# A nanobody against a bacterial response regulator

The target, a bacterial response regulator or one domain of it: MKTILIISKLTKNVELMADFLQKQGYNTIKAYSYKDLDKILIDPHFDIAFLDIAGYDKNIWDYCKKLKLLNKPFYVLSSCNNPKIKEESLTRGAKGVIVKPIVIKEFLAIIQSLLR

The starting binder, a 121-residue nanobody: QVQLVESGGGMVQPGGSLRLSCAASGFTVSDYNMSWVRRAPGKGPEWVSVIIKNNGGTSYADSVEGRFTISRDNAKNTLYLQMNSLKPEDTALYYCARLRTTSSPSNRTYWGQGTQVTVSS

Structure prediction before any mutation:
Amino acid sequence: MKTILIISKLTKNVELMADFLQKQGYNTIKAYSYKDLDKILIDPHFDIAFLDIAGYDKNIWDYCKKLKLLNKPFYVLSSCNNPKIKEESLTRGAKGVIVKPIVIKEFLAIIQSLLR
Amino acid sequence: QVQLVESGGGMVQPGGSLRLSCAASGFTVSDYNMSWVRRAPGKGPEWVSVIIKNNGGTSYADSVEGRFTISRDNAKNTLYLQMNSLKPEDTALYYCARLRTTSSPSNRTYWGQGTQVTVSS
Repeated sequence: MKTILIISKLTKNVELMADFLQKQGYNTIKAYSYKDLDKILIDPHFDIAFLDIAGYDKNIWDYCKKLKLLNKPFYVLSSCNNPKIKEESLTRGAKGVIVKPIVIKEFLAIIQSLLR
Repeated sequence: QVQLVESGGGMVQPGGSLRLSCAASGFTVSDYNMSWVRRAPGKGPEWVSVIIKNNGGTSYADSVEGRFTISRDNAKNTLYLQMNSLKPEDTALYYCARLRTTSSPSNRTYWGQGTQVTVSS
């Protein structure tokens, strides 16, 4: 069973996403703070990650670098289509950027692509 | 059998240096992501540093970056942590770990017993 890490400060959105993914047959790990992320990195046993950058400071990009270094594929979630955010995300190792609101079919296709 | 044995801990004054060693047996160090994790008194475990299999890329917790250096010696099958400019908050039991490569239930992380580092004036 594959495990998906969900990183966001938006607690209600994390819960909805986790509930959906669990119904699709995935395990989920939730992280809200940098402290949560640091604890998860002690034994990083997730397969892929989704990172909603809203509300984090510039240090979130150092965590993207850590995910890339650990060979953990991830997508960034963004509230708007900002070319600078997209460029920074890809430079820091993201596989792509999803602009919210999330389309369920697209989300599922991305997950399958990341897990291949 | 996979074994990890840490050594090199001890007592040191603030500003001092220590080098920790983690002797590995039963596997080749460079084939796995290897890490250092520490546990301070009364606190849970804290990730410190990782070195990536094969290419040797490294990453550090913000609290130690610039002061600690993770490395490995493949000929001796040993992982190292060079700790410089030590602070009282670095006082902890330090563990090395061989990280799991997948989330499969049959793939697990292996831990050593730890070596104590105490930084006090």

The site combines exposed hydrophobic residues on helices (target I42, L69 and L70) with a more polar loop (target D43 to D47). Binder framework residues V37, P45, W47 and W111 gather around target I42, while CDR2 meets the leucines and CDR3 follows the loop. Numbering is sequential along each chain, without an antibody numbering scheme.

All structures and binding effects described here are predicted, not measured. Each mutant is built from and compared with the reference, meaning the best design so far.

## CDR2 at the leucines, CDR3 at target D47

Compared with the starting reference, the binder carrying I52->T in CDR2 shows a predicted gain in affinity. Isoleucine touches target L69 and L70, whereas the smaller threonine keeps only L69. Binder S103 also gains hydrogen bonds to target T3 and D47, so the benefit may be indirect. This mutant becomes the reference.

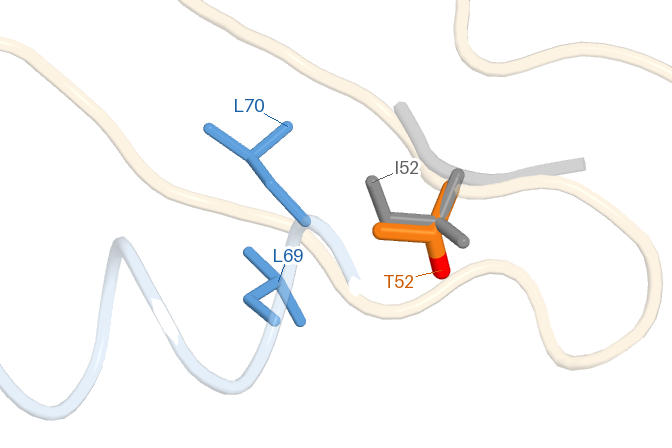
I52->T beside target L69 and L70, with the old side chain gray, the new one orange and target residues blue. These views use one predicted model apiece and draw its polar contacts as dashes; a bond that most other predictions lack is treated as absent in the text.

S103->W in CDR3 makes the nanobody a far poorer predicted binder than the reference. Serine hydrogen-bonds to target T3 and D47 and lies against H45 and F46. With tryptophan, the binder cannot be placed reliably. A bulky ring probably cannot reproduce the close polar fit of a hydroxyl, and S103 stays.

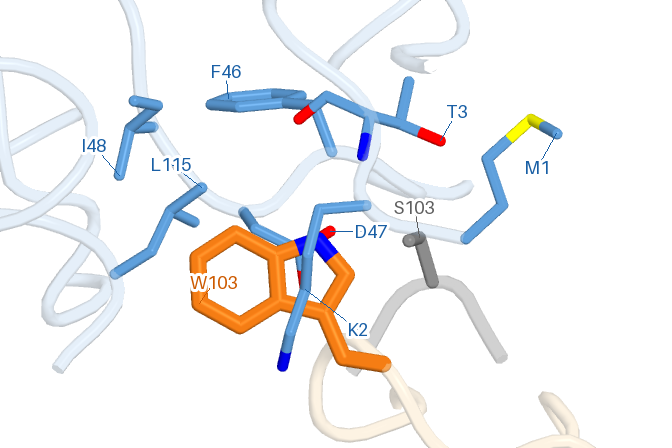
S103->W laid onto the earlier pose, near target T3, F46 and D47.

With V50->F in CDR2 and T101->Q in CDR3, predicted binding goes up sharply. Valine reaches only target L70, but the phenyl ring spans K66, L69 and L70, and binder S59 gains a hydrogen bond to K66. Position 101 only grazes target K72 either way, and binder S103 loses contact with target H45. The broader hydrophobic cover is a plausible cause, though the substitutions are not tested separately. Both enter the reference.

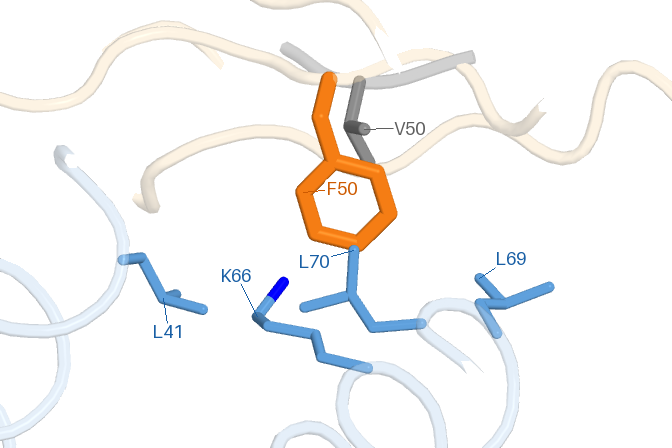
V50->F with target L41, K66, L69 and L70.

Against this reference, the mutant carrying N33->F in CDR1 and S103->Y shows essentially no change in predicted affinity. F33 rests on target L70, which asparagine hardly reaches. Y103 gives up the hydrogen bond to target D47 and finds no lasting partner. A gain and a loss may cancel, and neither substitution is kept.

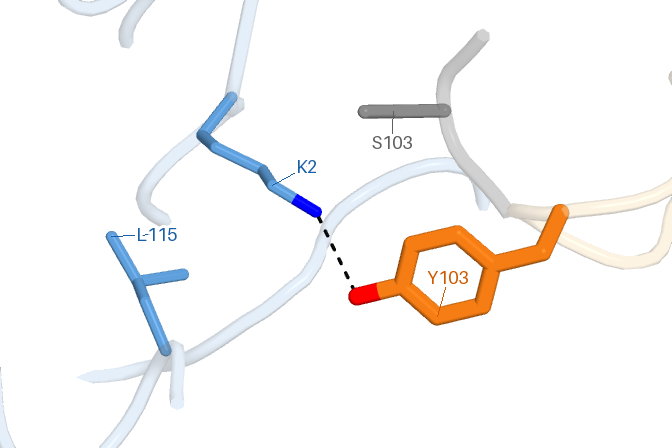
S103->Y near target K2 and L115, with the old binder laid onto the new pose.

## Around target K66 and P44

S59->Q in CDR2 is predicted to make the binder much weaker than the reference. Glutamine lies against target L69, but the serine hydrogen bond to target K66 disappears, as does the one from the binder's Y60 backbone. The longer side chain seems a poor geometric match for holding the lysine, so S59 stays.

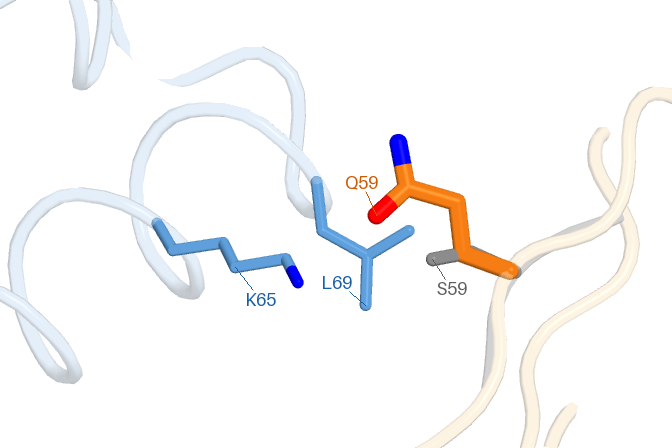
S59->Q near target K65 and L69, with the old binder laid onto the new pose.

For N33->Y with F50->D, modelled binding goes down steeply. In the reference, N33 only brushes target L70, while F50 covers K66, L69 and L70. The mutant has no dependable placement and is dropped. Burying a carboxylate against leucines is likely to be costly, although the tyrosine may contribute.

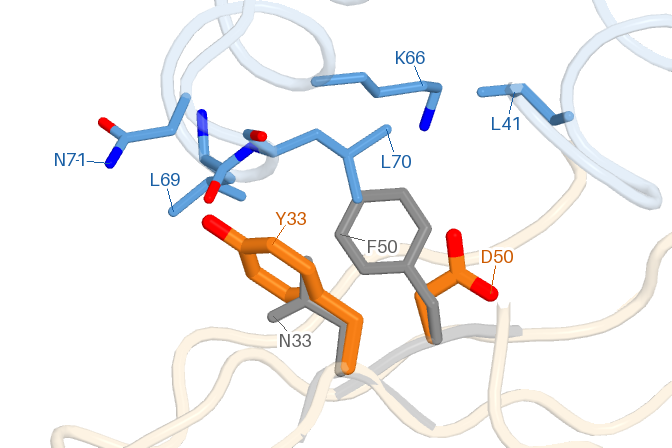
F50->D and N33->Y laid onto the earlier pose, near target K66, L69 and L70.

In comparison to the reference, the binder carrying L99->H in CDR3 shows a large predicted loss of affinity. Leucine makes a nonpolar contact with target P44, and with histidine the arrangement of the complex becomes uncertain. A rigid, polar ring may fit this spot badly. L99 is retained.

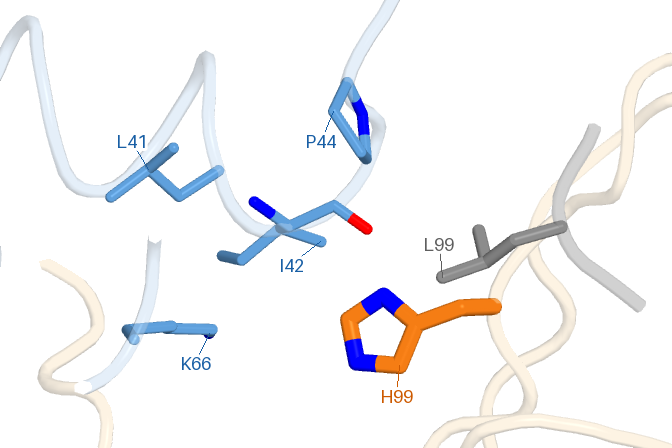
L99->H with target L41, I42, P44 and K66.

Together, F50->V and the CDR3 substitution T109->P give a much poorer binder in the prediction. No trustworthy complex emerges, so the explanation rests on chemistry. Valine lacks the ring's reach toward target K66 and L69, while proline removes the hydrogen-bond donor for target D43 and constrains the backbone. Neither is kept.

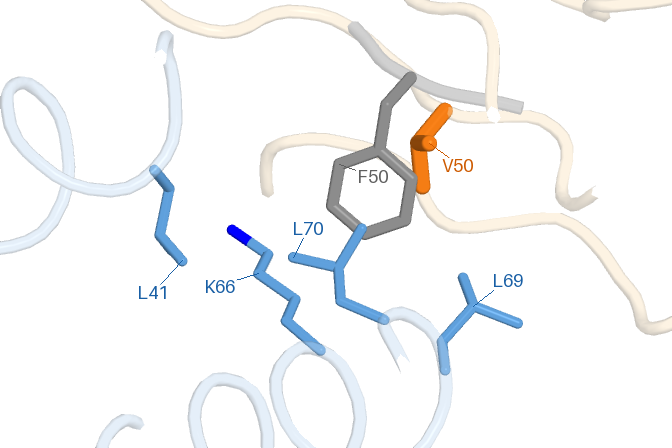
F50->V with target L41, K66, L69 and L70.

With S59->W, expected binding falls far below the reference. The hydroxyl that bonds to target K66 is gone, and the binder's position is unresolved. As with glutamine, a larger side chain appears unable to stand in for serine, which stays.

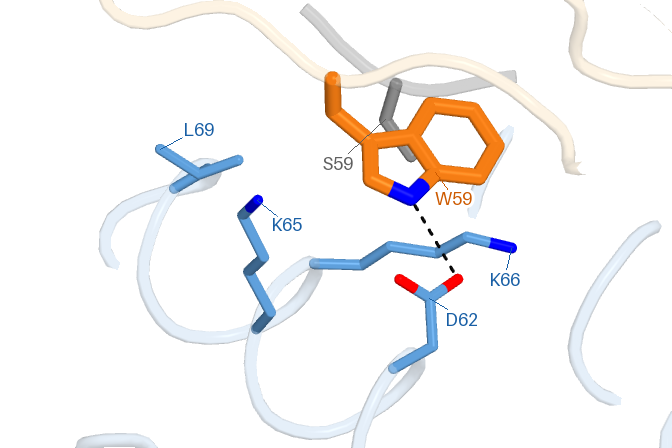
S59->W among target D62, K65, K66 and L69.

## Target D43 and the leucine patch

The mutant combining F50->V and T109->L shows a large loss of computed affinity against the reference. V50 retains only target L70, and L109 touches target D43 without threonine's hydrogen bond. Binder S59 lets go of target K66, binder V37 leaves target I42, and binder D62 approaches the like-charged target D62. Any of these could contribute, and the pair is discarded.

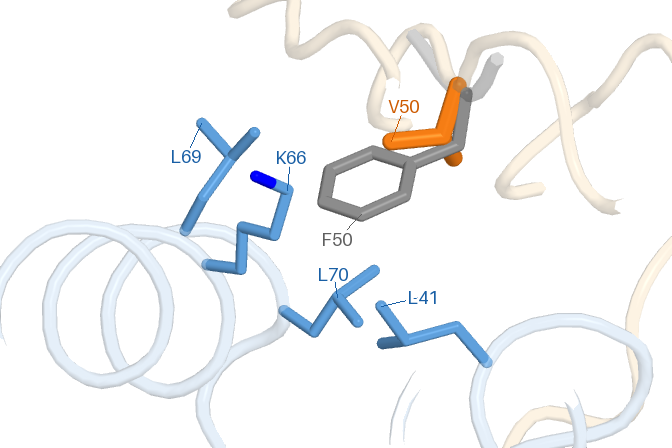
F50->V beside target L41, K66, L69 and L70.

Relative to the reference, R100->H and T102->Y in CDR3 make a far weaker predicted binder. H100 still touches target H45 and bonds to K72, but arginine's salt bridge to D43 is lost. Y102 leans on target D47, which threonine only skims. The binder shifts, and its S103 loses the hydrogen bond to D47. The new contacts apparently fail to repay the lost polar ones, so the reference stands.

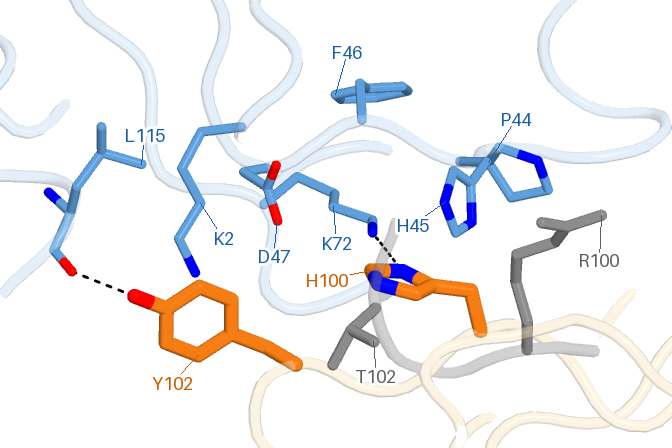
R100->H and T102->Y near target H45, D47 and K72.

When F50->V is paired with T52->I, predicted binding drops a long way. Position 52 touches target L69 with either side chain, but V50 scarcely reaches L69 or L70. Binder S59 and Y60 lose their hydrogen bonds to target K66, and binder W47 parts from target L41. This suggests a general loosening of the patch, and neither substitution is kept.

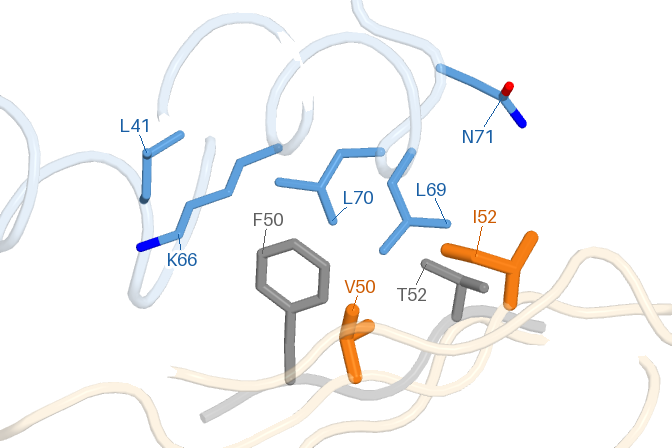
F50->V and T52->I with target L41, K66, L69 and L70.

Compared with the reference, the binder carrying F50->L alone shows a predicted loss of affinity. Leucine holds target L70 but not K66 or L69, and the bonds from binder S59 and Y60 to K66 vanish. New CDR3 hydrogen bonds to target H45 and K72 do not appear to compensate. This mutant isolates position 50 and suggests that the ring's size and shape matter beyond hydrophobicity. F50 stays.

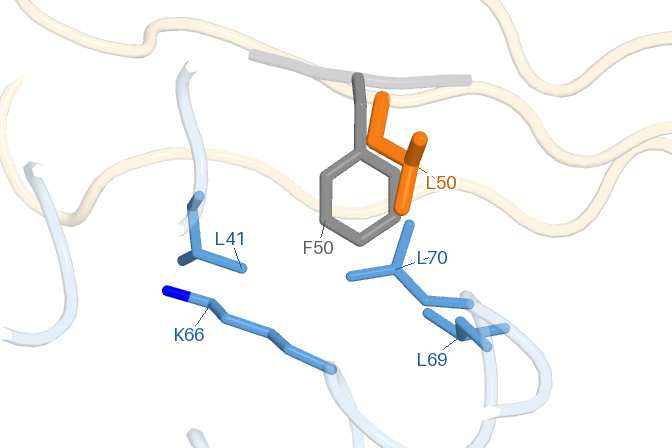
F50->L with target L41, K66, L69 and L70.

## The rim and the neighbouring CDR contacts

T58->M in CDR2 and N107->D in CDR3 make the nanobody a better predicted binder than the reference. Their own contacts do not explain this: position 58 still only grazes target L69, and position 107 has no stable partner before or after. Elsewhere, binder N33 settles against target L70, binder Q101 bonds to the L70 backbone, and binder R100 replaces L99 against target P44. Both substitutions are carried forward.

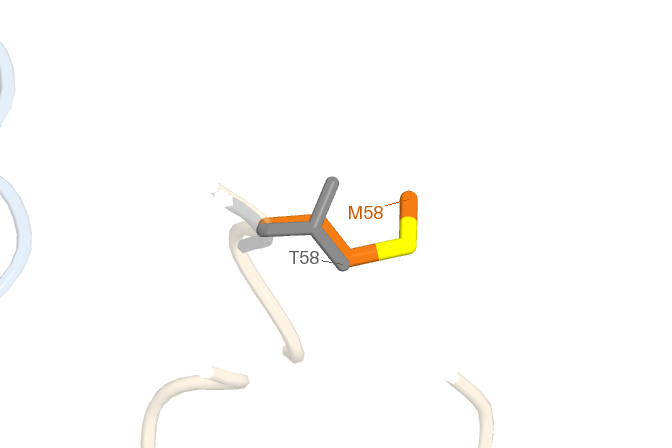
T58->M, with no target residue near enough to draw.

With T52->R, computed binding goes down heavily from the new reference. Threonine sits against target L69, whereas the arginine mutant yields no reliable complex. A long, charged side chain is probably hard to accommodate beside the leucines, and T52 remains.

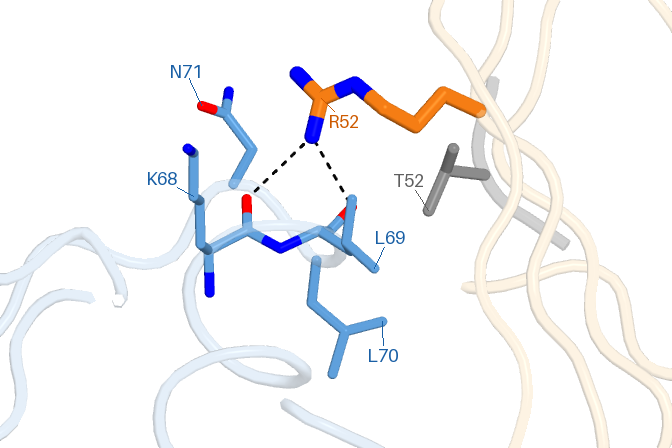
T52->R near target K68, L69, L70 and N71.

The binder carrying R100->W and T109->H shows much lower predicted affinity than the reference. R100 forms a salt bridge with target D43 and lies along P44 and H45, while T109 hydrogen-bonds to the same aspartate. The mutant's contacts cannot be established, but exchanging these partners for rings plausibly leaves D43 poorly satisfied. The pair is dropped.

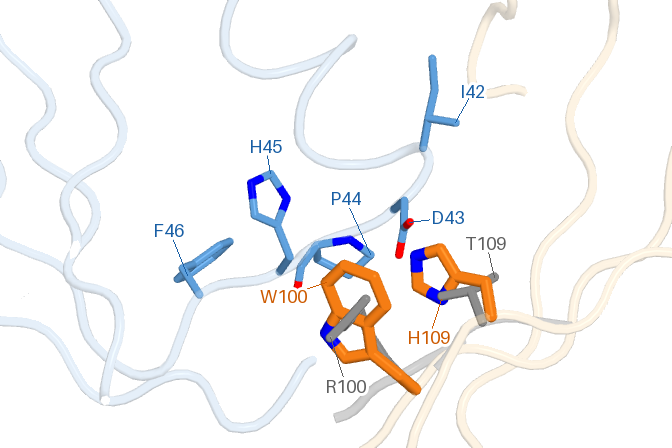
R100->W and T109->H laid onto the earlier pose, near target D43, P44 and H45.

## Target L70 to K72

Relative to the reference, F50->V with Q101->Y is expected to make a far poorer binder. Y101 touches target N71 and keeps its backbone bond to K72, but loses glutamine's bond to the L70 backbone. V50 reaches only target L70, and binder S59 and Y60 release target K66. Either substitution may carry part of the cost, and neither is kept.

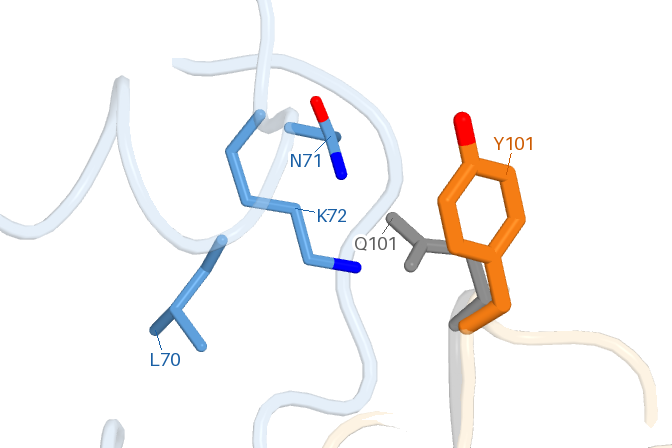
Q101->Y beside target L70, N71 and K72.

For F50->V with Q101->E, predicted binding again goes down greatly. E101 keeps the backbone bond to target K72, but its carboxylate cannot donate a hydrogen bond to the L70 backbone as glutamine's amide can. V50 hardly meets target L70, and binder S59 and Y60 again lose target K66. The accompanying valine obscures the cost of glutamate itself, and the reference is unchanged.

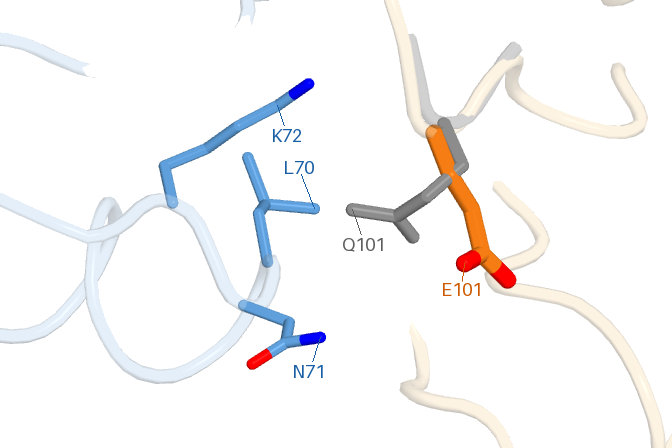
Q101->E beside target L70, N71 and K72.

## The whole interface

The best design overall carries V50->F, I52->T, T58->M, T101->Q and N107->D. It is predicted to bind far better than the start, with a confidently modelled interface.

Its sequence: QVQLVESGGGMVQPGGSLRLSCAASGFTVSDYNMSWVRRAPGKGPEWVSFITKNNGGMSYADSVEGRFTISRDNAKNTLYLQMNSLKPEDTALYYCARLRQTSSPSDRTYWGQGTQVTVSS

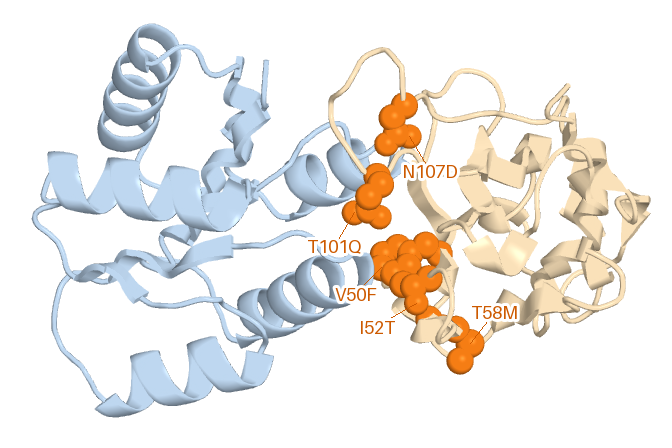
The final complex, with the target pale blue, the binder pale orange and side chains that differ from the start as orange spheres.

On the target's helices, the predictions favor hydrophobic cover edged with small polar residues. The binder's V37, P45, W47 and W111 surround target I42, although none is varied here. Phenylalanine at binder position 50 spans target K66, L69 and L70, where leucine falls short. Beside it, threonine is preferred to isoleucine or arginine at 52, and serine at 59 joins the Y60 backbone in bonding to target K66.

Along the target's loops, the predictions favor positive charge and hydrogen-bond donors: binder R100 and T109 for target D43, binder S103 for target D47 and nearby T3, and binder Q101 for the backbone of target L70. Support for positions 100, 101 and 109 comes only from paired substitutions, as does the unexplained benefit of M58 and D107.

The predictions argue against shrinking binder position 50, enlarging 59, or introducing arginine at 52, histidine at 99 or tryptophan at 103. They also caution against judging a substitution by its own contacts alone, since changes at one position often come with hydrogen bonds gained or lost at another.